Mutating a nanobody against an Lcl C-terminal domain protein

The starting design is a nanobody directed at a bacterial Lcl C-terminal domain-containing protein. Its three binding loops, the CDRs, sit around a target helix, while its framework rests against neighbouring loops. All structures and outcomes here are computed from modelled interfaces, not measured.

Target sequence: MIKAILTLTLTAVVSSAWFVPSFGSYGSDSTNIDTNYVRDDKQEVVIDNKNHKMFYDSKPTKRMHFIKAWSYCQKMDYLGKIDWRVPTKDESRDLLELSRSNVKSKHAFKNVDRERYWTSTEFRDGIDGWYVDFDLGRYSTEEFTKLYRVICVRDSKD

Starting nanobody: DVQLVESGGGLVQPGGSLRLSCAASGRTSSIDTMGWFRQAPGKEREFIGAINVEGGRTYYALSEKGRFTISRDNSKNTLYLQMNSLRPEDTAVYYCAAYAESEDEDEDGTLYWGQGTLVTVSS

This is the structural model for those sequences.
Amino acid sequence: MIKAILTLTLTAVVSSAWFVPSFGSYGSDSTNIDTNYVRDDKQEVVIDNKNHKMFYDSKPTKRMHFIKAWSYCQKMDYLGKIDWRVPTKDESRDLLELSRSNVKSKHAFKNVDRERYWTSTEFRDGIDGWYVDFDLGRYSTEEFTKLYRVICVRDSKD
Amino acid sequence: DVQLVESGGGLVQPGGSLRLSCAASGRTSSIDTMGWFRQAPGKEREFIGAINVEGGRTYYALSEKGRFTISRDNSKNTLYLQMNSLRPEDTAVYYCAAYAESEDEDEDGTLYWGQGTLVTVSS
Repeated sequence: MIKAILTLTLTAVVSSAWFVPSFGSYGSDSTNIDTNYVRDDKQEVVIDNKNHKMFYDSKPTKRMHFIKAWSYCQKMDYLGKIDWRVPTKDESRDLLELSRSNVKSKHAFKNVDRERYWTSTEFRDGIDGWYVDFDLGRYSTEEFTKLYRVICVRDSKD
Repeated sequence: DVQLVESGGGLVQPGGSLRLSCAASGRTSSIDTMGWFRQAPGKEREFIGAINVEGGRTYYALSEKGRFTISRDNSKNTLYLQMNSLRPEDTAVYYCAAYAESEDEDEDGTLYWGQGTLVTVSS
């Protein structure tokens, strides 16, 4: 007893060299928020709960020279606090979120521009200082006379 | 706008001391921060330190801690640099700088420079 039922199918195969579309991880863009950084929308600050820091996030500053950035933060009187300062290179680097497609700051920040921001850290003592770039998501060095923005920080030892 | 004139430079022996002055004139009420820079021959301009005009707080570059002191006489609009324990590598032209805020609050301020005063440290 022989059953041979085989349907002949003609398939036209068009082969082209093309890339497979890549998909970003759905969770990495929306669910990988660094929960150590929490914004207080009423006071317009961002709290780093791991390191106990408070960052000003009400509006971007004007661009300024390195020496002005230092005095700008120390003169800031915001929320009745007078202990504002320029963040260090390490503190500023920790604000980067490279997975973001627009401004590359931690998601808690609302008022960081896609610009360069001074840090308080010198690279070559007396010659140039470190800045953080929230457009490119990197940090580098520049001469003190360049005009960049600043985000002021304080210790939040409440 | 703002004019800055340094004085007090000269020849000093190693281990010696020198006090530089910088007189500010013109739009001095707009000055927010004053500071000192130096430039040795063939080197980049180096920041020494700065003083906030309001409140008088000072900031020093890490390389200059302990030997140099910045101060200001508000009544004379004069910035000072006291340099102690001078070394041959401190030989440079020393520049006064002032950051003045713009009259237009929406514009960035301006950094003004003096012409410099030469300090030579040699035996």

Numbering is sequential along each chain, not an antibody scheme. Binder D32 forms salt bridges with K68 and K75 on the target helix, and binder R57 and Y59 lie against its W70. In the nanobody's framework, F47 meets target I67, G126 and F144. Each candidate mutates the parent sequence, the best nanobody so far, and is compared with it.

The first candidate carries D108->E in CDR3, and predicted binding is essentially unchanged. The longer acid still touches target R63 and L147 and adds a salt bridge to R63, without evident benefit. The parent sequence stays.

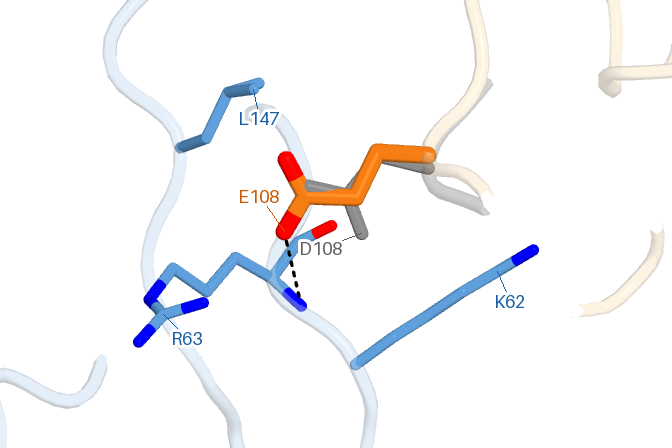
D108->E near target K62, R63 and L147, with the old side chain gray, the new one orange and target residues blue. Throughout, dashed lines are the polar contacts of just the one model drawn; some don't hold up in repeat predictions, and the text doesn't count them.

With N52->L in CDR2, the modelled interaction gets stronger. Asparagine rests against target K75, whereas leucine lies on S71, where a nonpolar side chain may fit the helix better. Contacts also shift elsewhere, including a new hydrogen bond from binder T33 to target H65. L52 is carried forward.

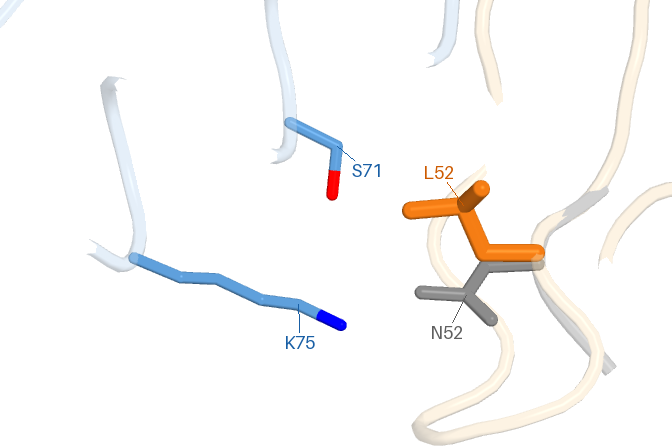
N52->L beside target S71 and K75, with the old binder laid onto the new pose.

Combining T33->I, R57->S, E101->D and D106->E gives a predicted gain. In CDR1, I33 trades a hydrogen bond to target H65 for packing against I67, K68 and S71 on the helix. Binder S57 keeps arginine's hydrogen bond to target Q74 and also touches W70. In CDR3, positions without steady contacts in the parent sequence now reach positive charges: D101 pairs with target K68, and E106 with target R63, also bonding backbone to backbone. No single mutation can take the credit, and all four are kept.

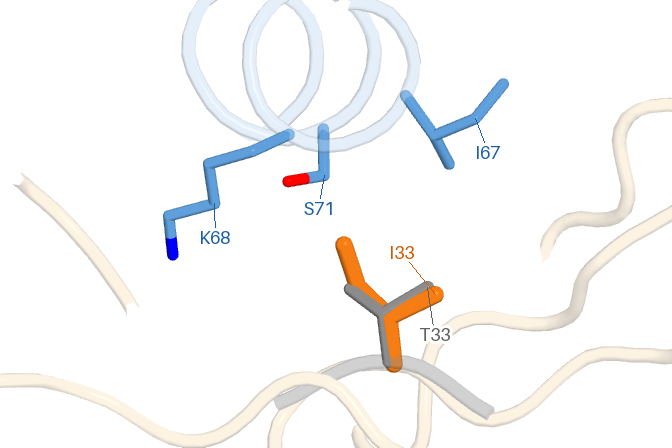
T33->I among target I67, K68 and S71, with the old binder laid onto the new pose.

Next come D32->I, Y59->H, Y99->F and D101->P, and predicted binding is greatly reduced. The candidate cannot be placed reliably, so its contacts are unknown. Removing acids that pair with target K68 is a plausible cause, as is disturbing binder Y59's hydrogen bond to target E122. The set is dropped.

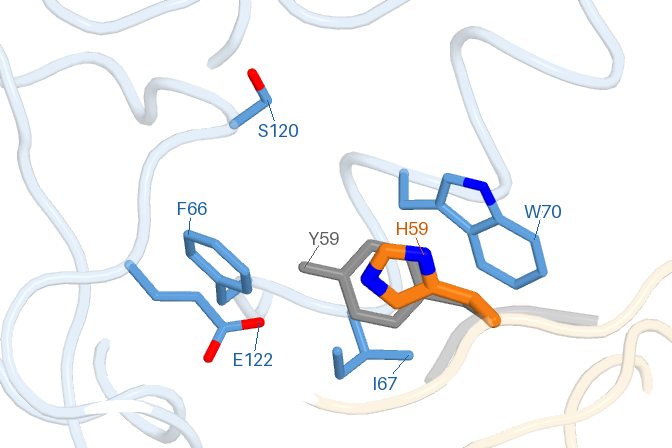
Y59->H near target I67, W70 and E122, with the candidate laid onto the earlier pose.

Y59->I, Y99->K, D101->S and E105->D together are predicted to be very damaging, and no dependable binding arrangement emerges. Isoleucine lacks tyrosine's hydroxyl for bonding to target E122, while adding a lysine and removing an acid near target K68 may spoil the charge match. None is kept.

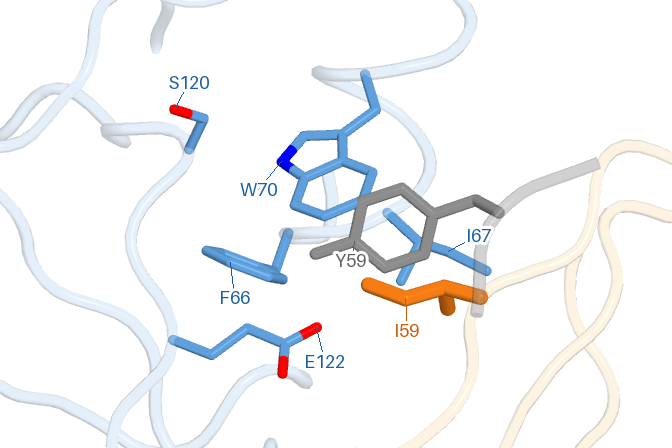
Y59->I near target I67, W70 and E122.

S57->F alone makes the modelled interaction much weaker. Serine fits against target W70 and hydrogen-bonds to Q74, but phenylalanine only grazes them. Its ring cannot make that bond and may be too bulky here, so S57 stays.

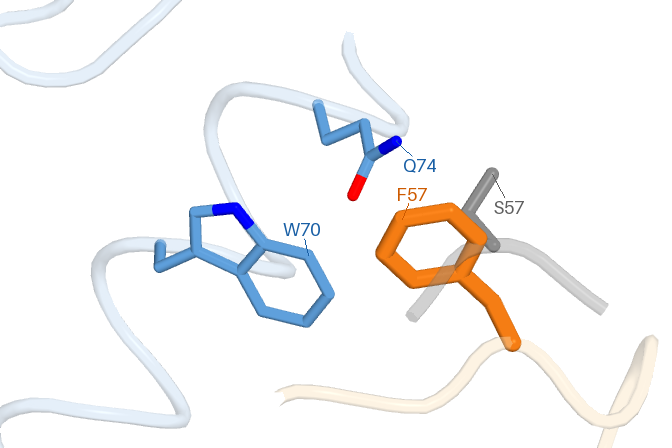
S57->F beside target W70 and Q74.

Another candidate joins I33->H to the reversions L52->N, D101->E and E106->D, for a large predicted loss. H33 touches target H65 and K68 but leaves I67 and S71, N52 hardly reaches the helix, and D106 lets go of target R63. E101 does form salt bridges with target K62 and K68, apparently without compensating. The parent sequence stands.

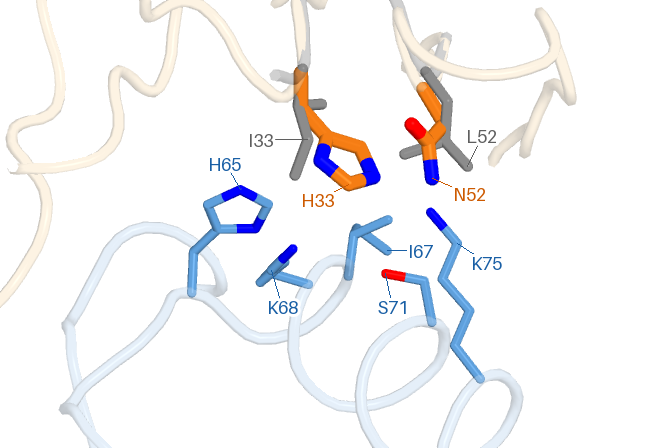
I33->H and L52->N near target H65, I67, K68, S71 and K75, with the old binder laid onto the new pose.

With D32->K, I33->L, S57->I and D104->P, predicted binding is sharply reduced. The complex is too uncertain for contacts to be read, but K32 would put a positive charge where target K68 and K75 had an acidic partner. Repulsion may therefore contribute, and the mutations are discarded.

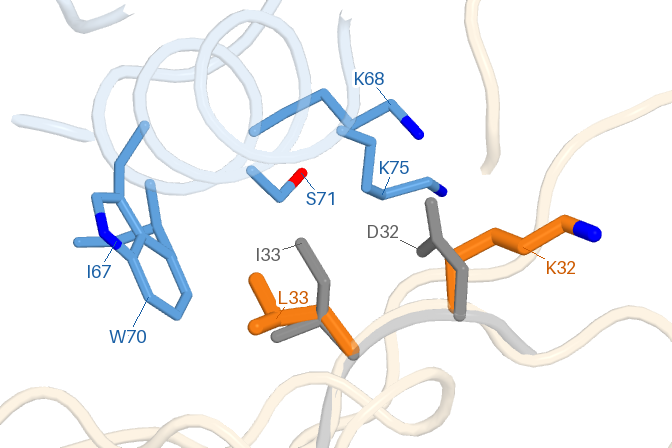
I33->L and D32->K near target I67, K68 and K75, with the candidate laid onto the earlier pose.

L52->R is predicted to be advantageous. Arginine preserves leucine's contacts with target W70 and S71, extends to K75 and hydrogen-bonds to S71. Its long stem and polar tip seem to supply both packing and bonding, despite the lysines nearby. Binder D32 also gains a hydrogen bond to target S71, while binder E106 and D108 gain salt bridges to target R149 and K68, respectively. R52 joins the parent sequence.

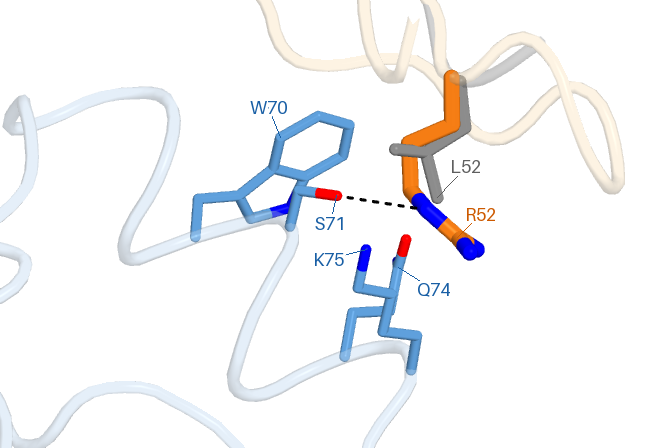
L52->R beside target W70, S71, Q74 and K75.

On its own, D32->I in CDR1 brings a large predicted loss, leaving no trustworthy placement. Isoleucine can reproduce neither the salt bridges to target K68 and K75 nor the hydrogen bond to S71. This suggests that the aspartate is an anchor, and it is retained.

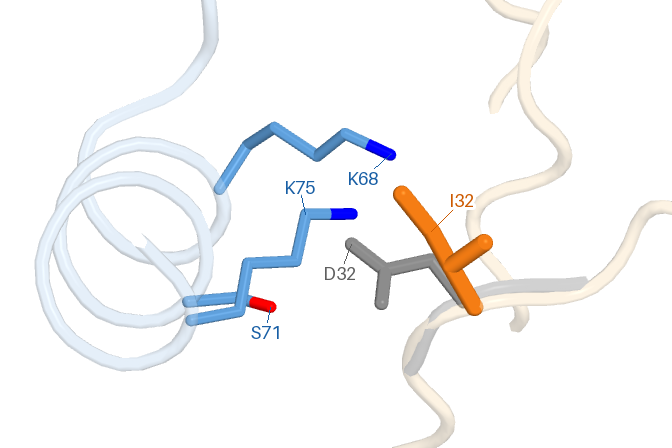
D32->I near target K68, S71 and K75, with the candidate laid onto the earlier pose.

L111->Q in CDR3 is predicted to be tolerated, with little change either way. Both side chains rest on target H65, so that contact does not appear to need a hydrophobic partner. The parent sequence keeps L111.

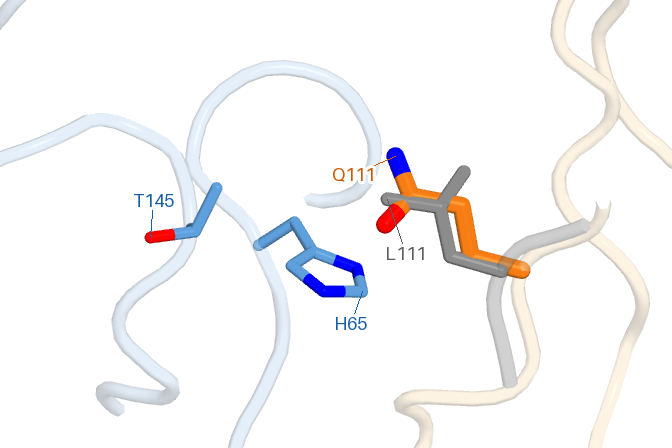
L111->Q near target H65 and T145.

When D32->L, E107->S, G109->D and L111->R are combined, the modelled interaction gets far weaker. Where this candidate sits is unresolved. Losing the acid facing target K68 and K75 again seems a likely cause, although the CDR3 mutations may add to it. All are set aside.

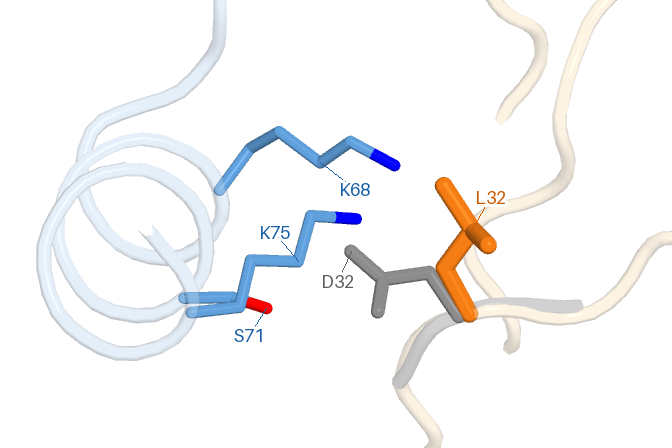
D32->L near target K68, S71 and K75, with the candidate laid onto the earlier pose.

S57->L, Y59->H, A100->W and E106->Y are predicted to be highly damaging as a group. L57 and H59 still touch target W70, but the hydrogen bonds to target Q74 and E122 disappear. Y106 gives up the links to target R63 and R149, and W100 finds no lasting partner. The missing polar contacts may explain the result, and the parent sequence remains.

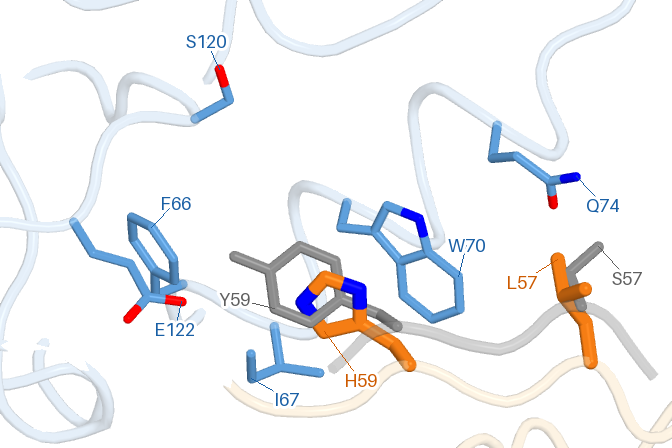
Y59->H and S57->L near target W70, Q74 and E122.

After R52->Y, predicted binding is much reduced. Tyrosine lies against target I67 and S71 and hydrogen-bonds to the I67 backbone, but abandons W70 and K75. Binder D32 also loses its bond to target S71, and binder S57 its contact with target W70. A rigid ring seems less able to follow this helix surface, so R52 stays.

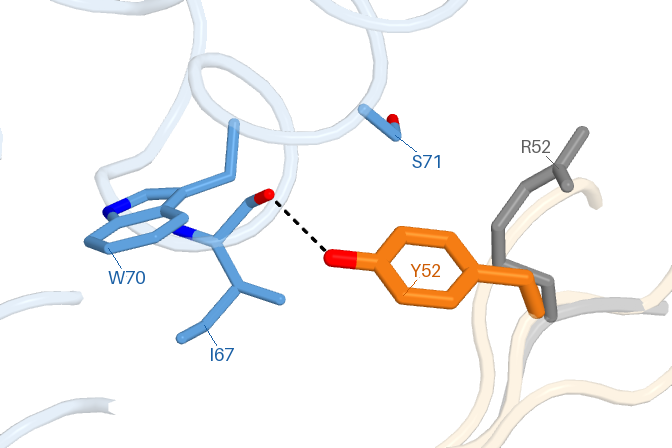
R52->Y beside target I67, W70 and S71, with the old binder laid onto the new pose.

A candidate with T58->V, Y99->V, D108->E and G109->A leaves predicted binding about the same. V58 and A109 remain peripheral, V99 shifts from target H65 and I67 to K68, and E108 pairs with target R63 instead of K68. Backbone hydrogen bonds along CDR3 are lost and gained, and the contacts do not show why the effects balance. The set is not adopted.

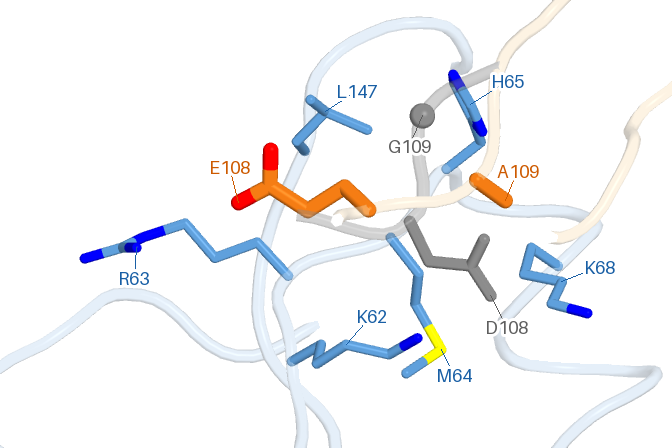
D108->E and G109->A near target R63, H65, K68 and L147.

The best design overall carries T33->I, N52->R, R57->S, E101->D and D106->E. Its interface is modelled with confidence, and its predicted binding is greatly improved over the start.

Final nanobody: DVQLVESGGGLVQPGGSLRLSCAASGRTSSIDIMGWFRQAPGKEREFIGAIRVEGGSTYYALSEKGRFTISRDNSKNTLYLQMNSLRPEDTAVYYCAAYADSEDEEEDGTLYWGQGTLVTVSS

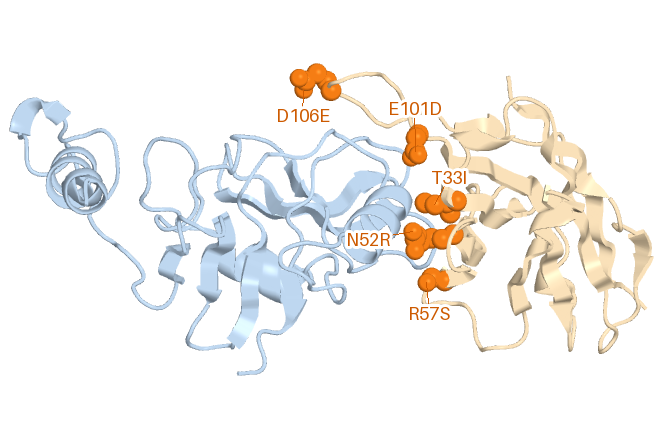
The final complex, with the target pale blue, the binder pale orange and side chains that differ from the start as orange spheres.

Against this target, the predictions favor close packing on the helix, supported by acids facing its positive charges. The clearest preferences in the binder are aspartate at 32 for target K68 and K75, a long, flexible arginine at 52 along target W70 and S71, and a small polar serine at 57 for target Q74. Hydrophobic I33, acidic D101 and E106, and the ring and hydroxyl of Y59 also look useful, though they are tested only in combinations. Framework F47 keeps its contacts but is never mutated, while binder positions 108 and 111 accept some variation. The predictions argue against removing the acid at 32, placing tyrosine at 52 or phenylalanine at 57, and trading well-placed polar contacts for bulk.